A minibinder against an HTH merR-type domain-containing protein

The starting design is a helical minibinder of 72 residues, modelled against an HTH merR-type domain-containing protein. All structures and effects on binding described here are inferred by computation, and none has been observed in an experiment.

Target sequence: MRIGELSEQSGVSVRMLRYYEEQGLLTPRRTAAGYRDYDQREVLTLERIQLLSSAGMTLSTILQFLPCIRGERPIFEPCDELRVLLHSQLKEVDEKAARLAKNRAVLSGFIQEIEAADNV

Starting design: RSPFDEFWARLIREHDERFGGDPEFLAFMNTDDDDSPEAKRRLLEYLEQFAQTPEGREFGRRFAAYAREHLQ

Modelled complex:
């Protein structure tokens, strides 16, 4: 798959795909003409990068644990460290979700008060 | 490697290190990424808006100044 097709299919810009390659997050092969060629493994890796990054994981952390993130056999302690980090990240996400739920409840309450006053 | 490509690589790296996977930043980075005057103007507007937030003030001001001086 060429870089333009991958960009269109994934919604990731060509600029970001080049950046991921430069950082070592993706390692596409090159054709004889020198064009990037992404196989199914690279496509799956990109999907996991997008999911983890959108959940707040830094690209440097994703790179550090890339073998575990690609689903390659865990070799040693690095995948246990990733597990601990994911639990910490989940706790932070849960705290943000609780704050958003409180904010939503405040807004909903004010809306209800305003709408009740209109009936008076 | 152009100065514009170096700017984008620095911007992405430093933003990732400081703010992590911010969905609004990622959404912006995945918009039209050509080097047109319009794309440069949208980048500058984004950085200036980010500079208005408490968390983005130093970062946004620094990168907006760089963009105004070096990416004409």
């Amino acid at each position: 798959m060429r870089i333009g097709e991958l960009s269109e299919q994934s919604g990731v810009s060509v600029r970001m795909l080049r950046y991921y390659e430069e950082q070592g997050l993706l390692t596409p092969r090159r054709t004889a003409a020198g064009y990037r060629d992404y196989d199914q493994r690279e496509v799956l890796t990109l999907e996991r990068i997008q999911l983890l990054s959108s959940a707040g994981m830094t690209l440097s952390t994703i790179l550090q644990f890339l073998p575990c993130i690609r689903g390659e056999r865990p070799i040693f302690e690095p995948c246990d460290e990733l597990r601990v980090l994911l639990h910490s990240q989940l706790k932070e996400v849960d705290e943000k979700a609780a704050r958003l739920a409180k904010n939503r409840a405040v807004l909903s309450g004010f809306i209800q008060e305003i709408e009740a006053a209109d009936n008076v | 490697r152009s100065p514009f490509d170096e700017f984008w690589a620095r911007l992405i790296r430093e933003h990732d290190e400081r703010f992590g996977g911010d969905p609004e930043f990622l959404a912006f980075m995945n918009t039209d990424d050509d080097d047109s005057p319009e794309a440069k103007r949208r980048l500058l507007e984004y950085l200036e808006q980010f500079a208005q937030t408490p968390e983005g003030r130093e970062f946004g001001r620094r990168f907006a100044a760089y963009a105004r001086e070096h990416l004409q």

The binder meets the target with its first two helices and the loop that follows. On helix 1, W8 lies against target R15, A9 and I12 against target Y19, and I12 also against target M16. Binder D16 hydrogen-bonds to the backbone of target L59 and S60. On helix 2, L26 touches target S53, while M29 and N30 hydrogen-bond to target S13. The loop brings D33 and D35 to target R15, and at the binder's N-terminus R1 forms a salt bridge with target E22.

1. The first variant combines D16E and D34M. Binder D16 rests on target T58 and L59 alongside its backbone hydrogen bonds, while D34 only grazes target R15. The pair is predicted to bind worse than the starting design, which remains the parent. No reliable pose emerges, and this comparison alone cannot divide the loss between the substitutions.

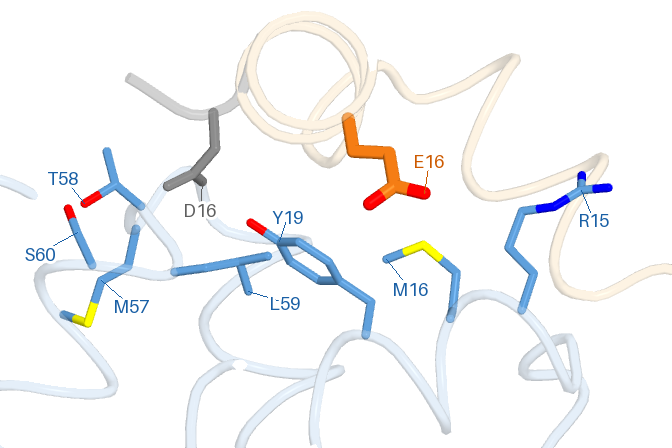
D16E laid onto the parent's pose near target T58, L59 and S60, with the old side chain gray, the new one orange and target residues blue. Here and below, any dashes link polar atoms that lie close in one sampled model; only those that persist from model to model count as bonds in the text.

2. N30W replaces a helix 2 asparagine that touches target V12 and hydrogen-bonds to the backbone of target S13. The variant ranks worse and cannot be placed with confidence. A bulky indole probably cannot reproduce the small amide's close approach to the target backbone.

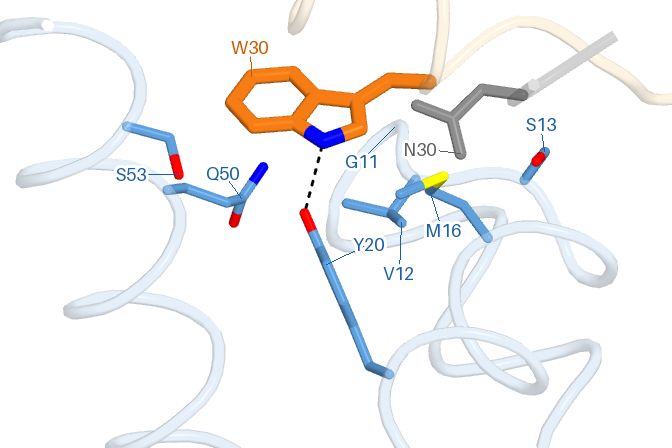
N30W beside target G11, V12, S13 and M16.

3. W8A removes the helix 1 indole that lies against target R15. Predicted binding is about the same, and the parent is kept. A8 still touches R15, which gains contact with binder F4 and a salt bridge with binder D5. Binder R13 reaches target Y19, while M29 leaves target M16. The added contacts may compensate for the missing ring.

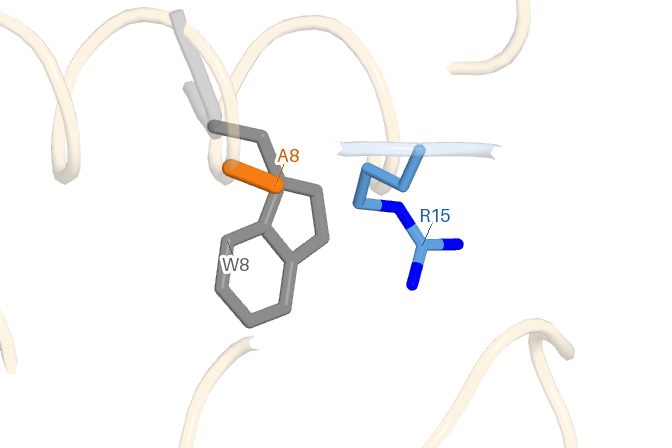
W8A beside target R15.

4. F4E puts an acid in place of a helix 1 phenylalanine that only brushes target R15. The substitution is computed to be favorable, and this variant becomes the parent. E4 has no lasting target contact, although binder R13 now lies against target Y19. Any benefit appears indirect, perhaps from added negative charge near R15.

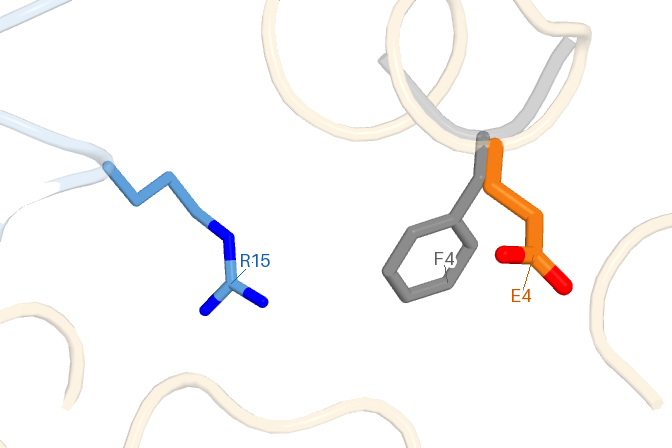
F4E and target R15.

5. D16E, now alone, lengthens an acid that in this parent touches target T58 and L59 and bonds to the L59 backbone. The variant is less likely to bind, by the model. E16 keeps both interactions with L59 but loses T58, and binder D33 gains contact with target V14. The extra methylene may fit awkwardly in this parent's pose.

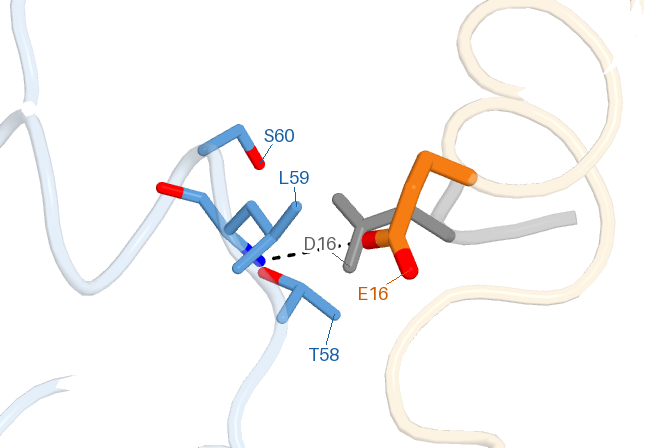
D16E with target T58, L59 and S60.

6. D35W exchanges a loop aspartate, now in only marginal contact with target R15, for a large aromatic residue. This is predicted to weaken binding. W35 finds no steady partner on the target, so the substitution may give up a loose attraction to the arginine without providing any packing in return.

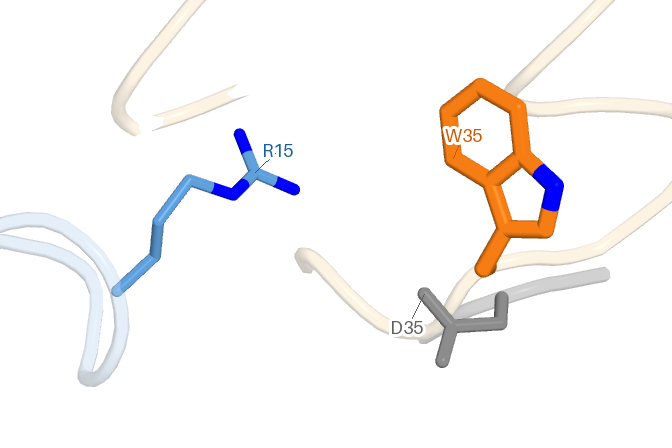
D35W near target R15.

7. G21W adds a side chain in the loop between helices 1 and 2, where glycine skims target S53, S54, G56 and M57. The variant ranks far worse, with no dependable pose. There may be no room for an indole here, or the turn may need backbone angles that only glycine adopts easily.

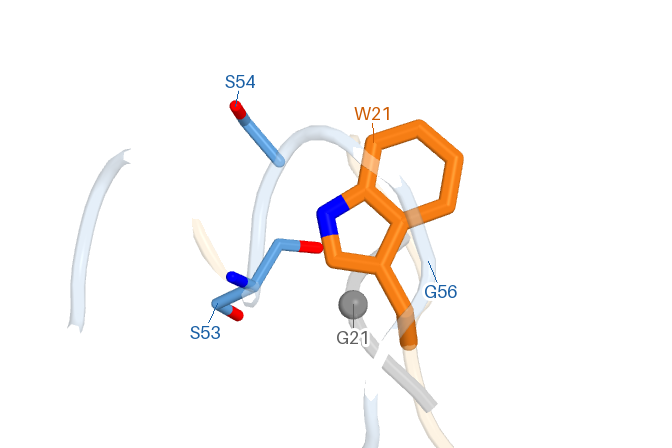
G21W facing target S53, S54 and G56.

8. D35E lengthens the loop acid at the fringe of target R15. The ranking is essentially unchanged, and the parent stays. Like tryptophan, E35 makes no persistent target contact, which suggests that charge or polarity matters more here than exact shape.

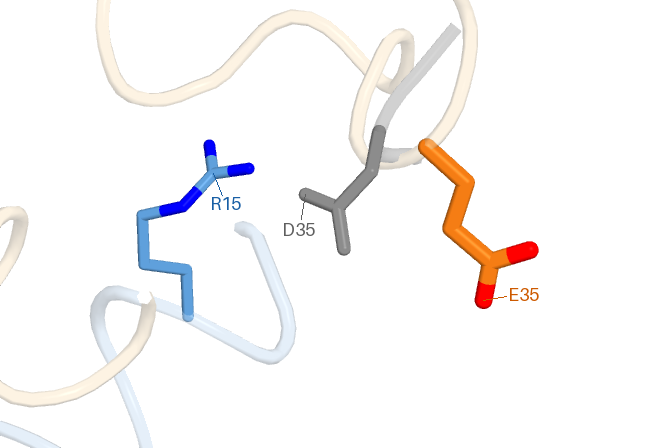
D35E near target R15.

9. W8Y offers target R15 a phenol in place of the indole that lies against it. The variant is predicted to bind about as well as the parent and is not carried forward. Y8 keeps the contact, as is plausible for another flat ring beside an arginine.

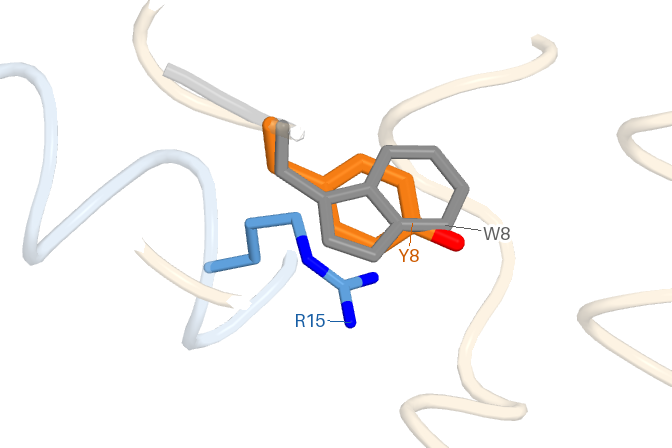
W8Y beside target R15.

10. W8R and L26Q together replace the binder residues resting on target R15 and S53, respectively. By the model, this variant is far less likely to bind, and its placement is uncertain. R8 could repel R15, and Q26 could disturb nonpolar packing along helix 2, but the two effects are not separated.

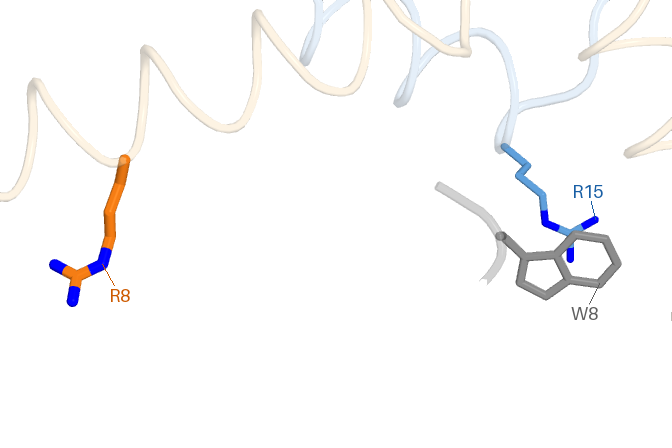
W8R laid onto the parent's pose beside target R15.

11. P23K and D34I alter two peripheral residues: P23 on helix 2 lightly touches target S54, and D34 in the loop brushes target R15. The combination is computed to be strongly unfavorable and yields no trustworthy pose. Both substitutions make the binder less negative, and one removes a rigid proline, but neither can be singled out.

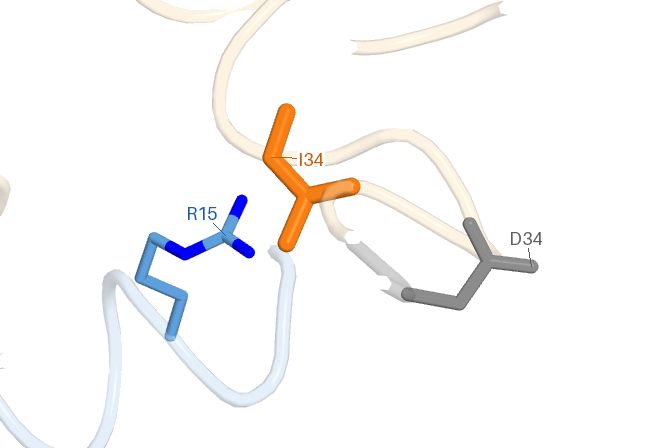
D34I laid onto the parent's pose near target R15.

12. M29Y changes a helix 2 residue whose side chain meets target M16 and whose backbone bonds to target S13. The variant is predicted to bind much worse, and no pose is well defined. A rigid ring may not fit the space that a flexible methionine occupies.

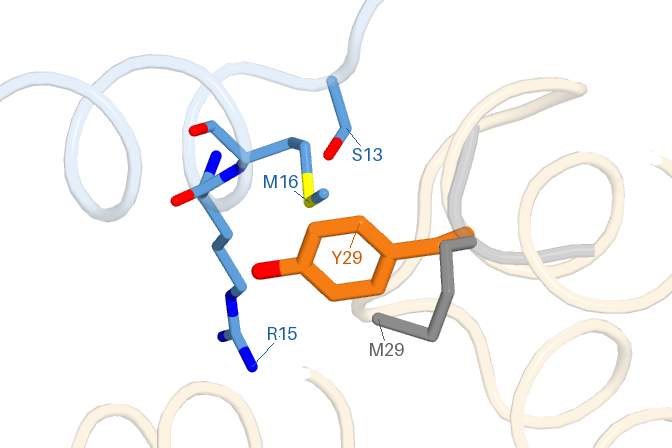
M29Y among target S13, R15 and M16.

13. D16T puts a neutral, branched residue where aspartate touches target T58 and L59 and bonds to the L59 backbone. It ranks far worse than the parent. The complex has no reliable geometry, probably because threonine lacks the reach and charge that suit a carboxylate to backbone NH groups.

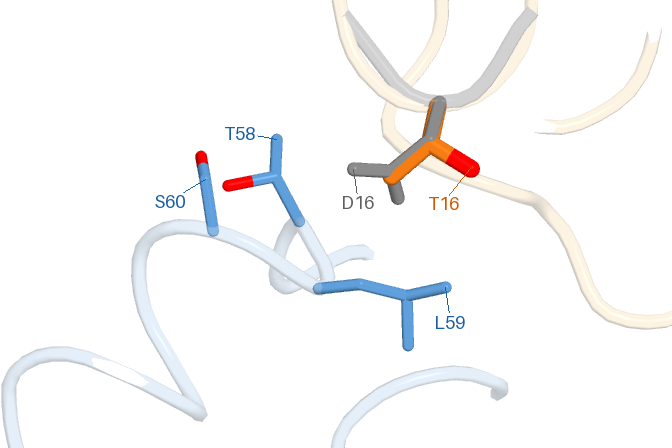
D16T laid onto the parent's pose at target T58, L59 and S60.

14. D16G removes the same side chain from its place against target T58 and L59. The substitution is predicted to weaken binding greatly, leaving no convincing pose. Glycine has no side chain to accept a hydrogen bond, and it may also loosen helix 1.

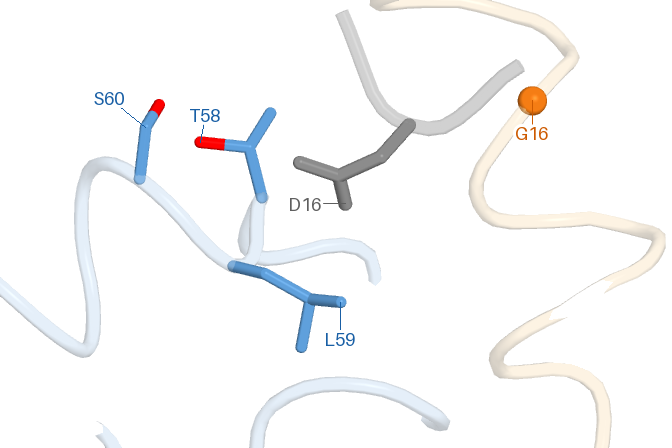
D16G laid onto the parent's pose at target T58, L59 and S60.

15. N30S shortens the residue that lies on target V12 and bonds to the backbone of target S13. This variant is much less likely to bind, by the model, and has no settled placement. Together with N30W, it suggests that the site needs both the length and the amide of asparagine.

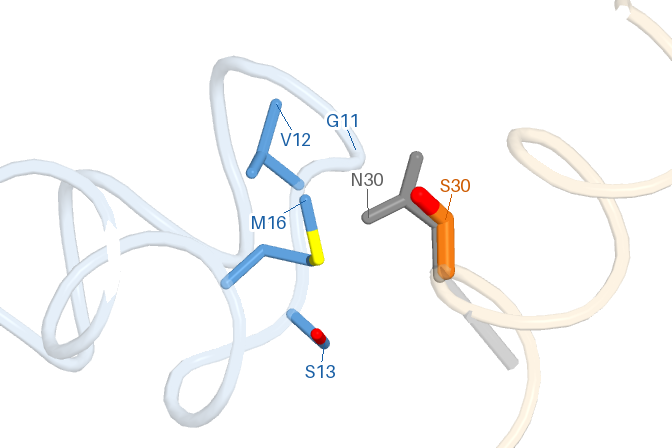
N30S beside target G11, V12, S13 and M16.

16. E4F and D16E are made together. E4 has no steady target partner, while D16 touches target T58 and L59 and bonds to the L59 backbone. The variant is predicted to bind better and becomes the parent. F4 lies against target R15. E16 keeps the aspartate's contacts and adds hydrogen bonds to the backbone and side chain of target S60. Binder D5 forms a salt bridge with R15, and W8 spreads onto target M16 and Y19, while M29 loses target S13 and M16. Only position 4 distinguishes this sequence from variant 5, so E16 appears to need F4, perhaps because helix 1 then sits differently. The sole difference from variant 1 is at position 34, which implicates D34M in that earlier loss.

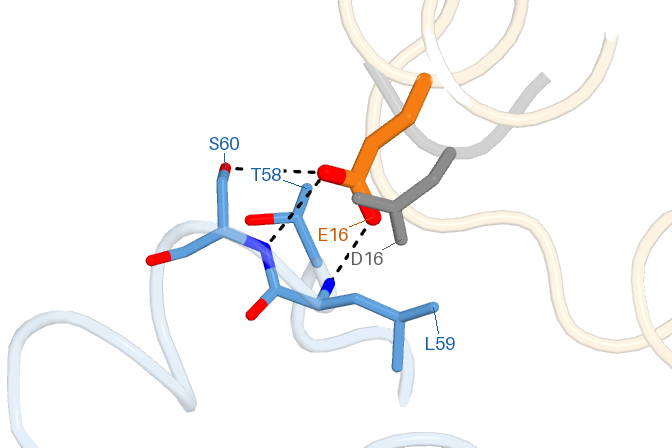
D16E with target T58, L59 and S60.

17. D32Q replaces a loop acid that scarcely reaches target R15 with a longer, neutral amide. It is predicted to strengthen binding and is carried forward. The backbone of Q32 hydrogen-bonds to R15, and the backbone of binder N30 gains a bond to target S13. Since both bonds use the binder's main chain, the likely cause is a change in how the loop lies.

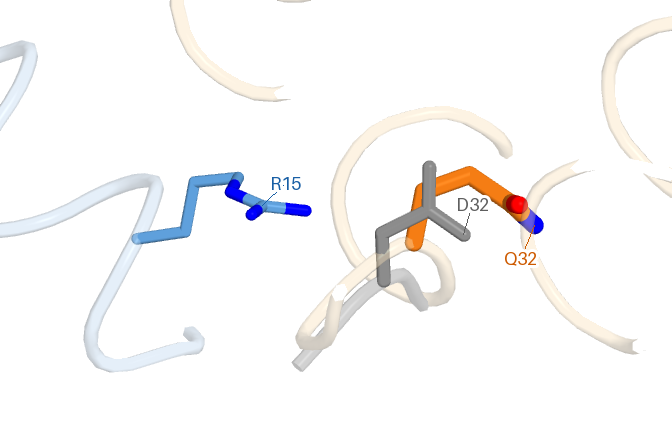
D32Q near target R15.

18. W8L puts a branched aliphatic residue in place of the indole, which now spans target R15, M16 and Y19. The variant ranks far worse and cannot be positioned reliably. Alanine and tyrosine are tolerated in earlier parents, where W8 touches only R15, so the ring may matter more now that it covers a broader patch. Leucine's shape could also be at fault.

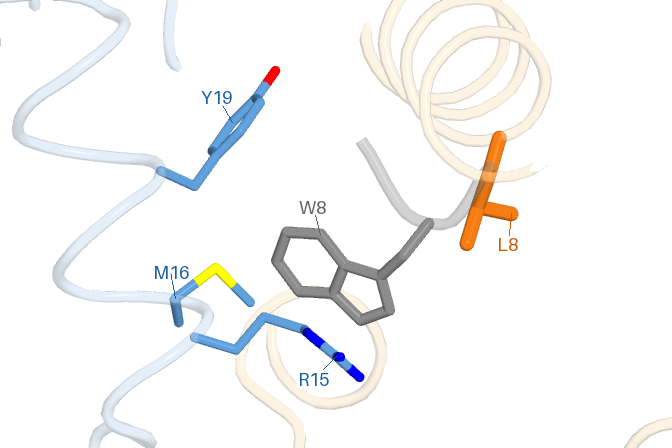
W8L laid onto the parent's pose against target R15, M16 and Y19.

19. D33Q neutralizes a loop residue that touches target S13 and hydrogen-bonds to the backbone of target R15. The substitution is computed to be roughly neutral, and the parent is retained. Q33 stays against S13 but loses the hydrogen bond. The contacts do not explain why this costs so little.

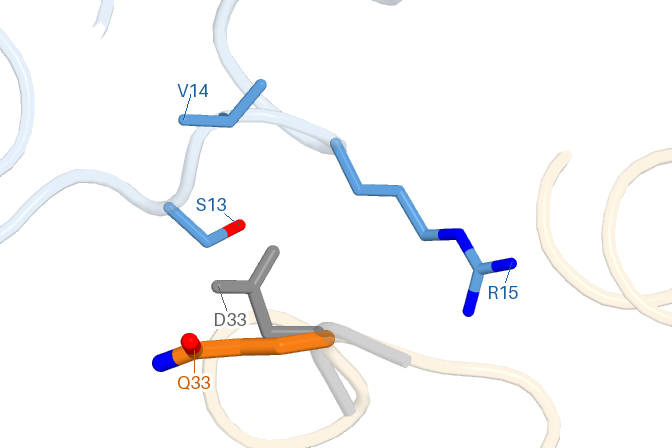
D33Q beside target S13, V14 and R15.

The best design is variant 17, which ranks far better than the start and has a confidently predicted interface. Because position 4 returns to phenylalanine, it differs from the start only by D16E and D32Q.

Final design: RSPFDEFWARLIREHEERFGGDPEFLAFMNTQDDDSPEAKRRLLEYLEQFAQTPEGREFGRRFAAYAREHLQ

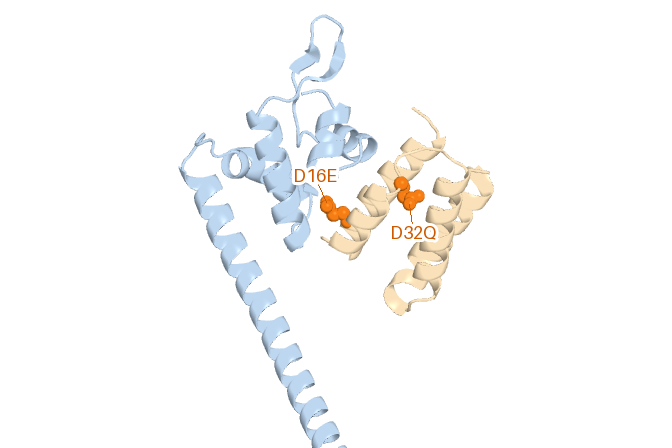
The final complex, with the target pale blue, the binder pale orange and the side chains changed by D16E and D32Q as orange spheres.

The predictions favor a binder with two polar anchors on the target's backbone. One is a carboxylate at binder position 16, facing target T58, L59 and S60: glutamate ranks better alongside F4, and aspartate alongside E4. The other is asparagine at position 30, fitted against target G11, V12 and S13. Threonine or glycine at 16 and serine or tryptophan at 30 are all disfavored.

Between these anchors, binder F4, W8, A9, I12 and R13 cover target R15, M16 and Y19, and in this final arrangement tryptophan is much preferred to leucine at position 8. Target R15 also takes salt bridges from binder D5 and D35 and hydrogen bonds from the backbone of Q32 and D34. Not every loop acid is needed, since glutamine is favored at 32 and tolerated at 33, but the predictions support keeping acids at 34 and 35 over the nonpolar residues tried. They also argue against large rings at binder positions 21 and 29, and against the pairs W8R with L26Q and P23K with D34I.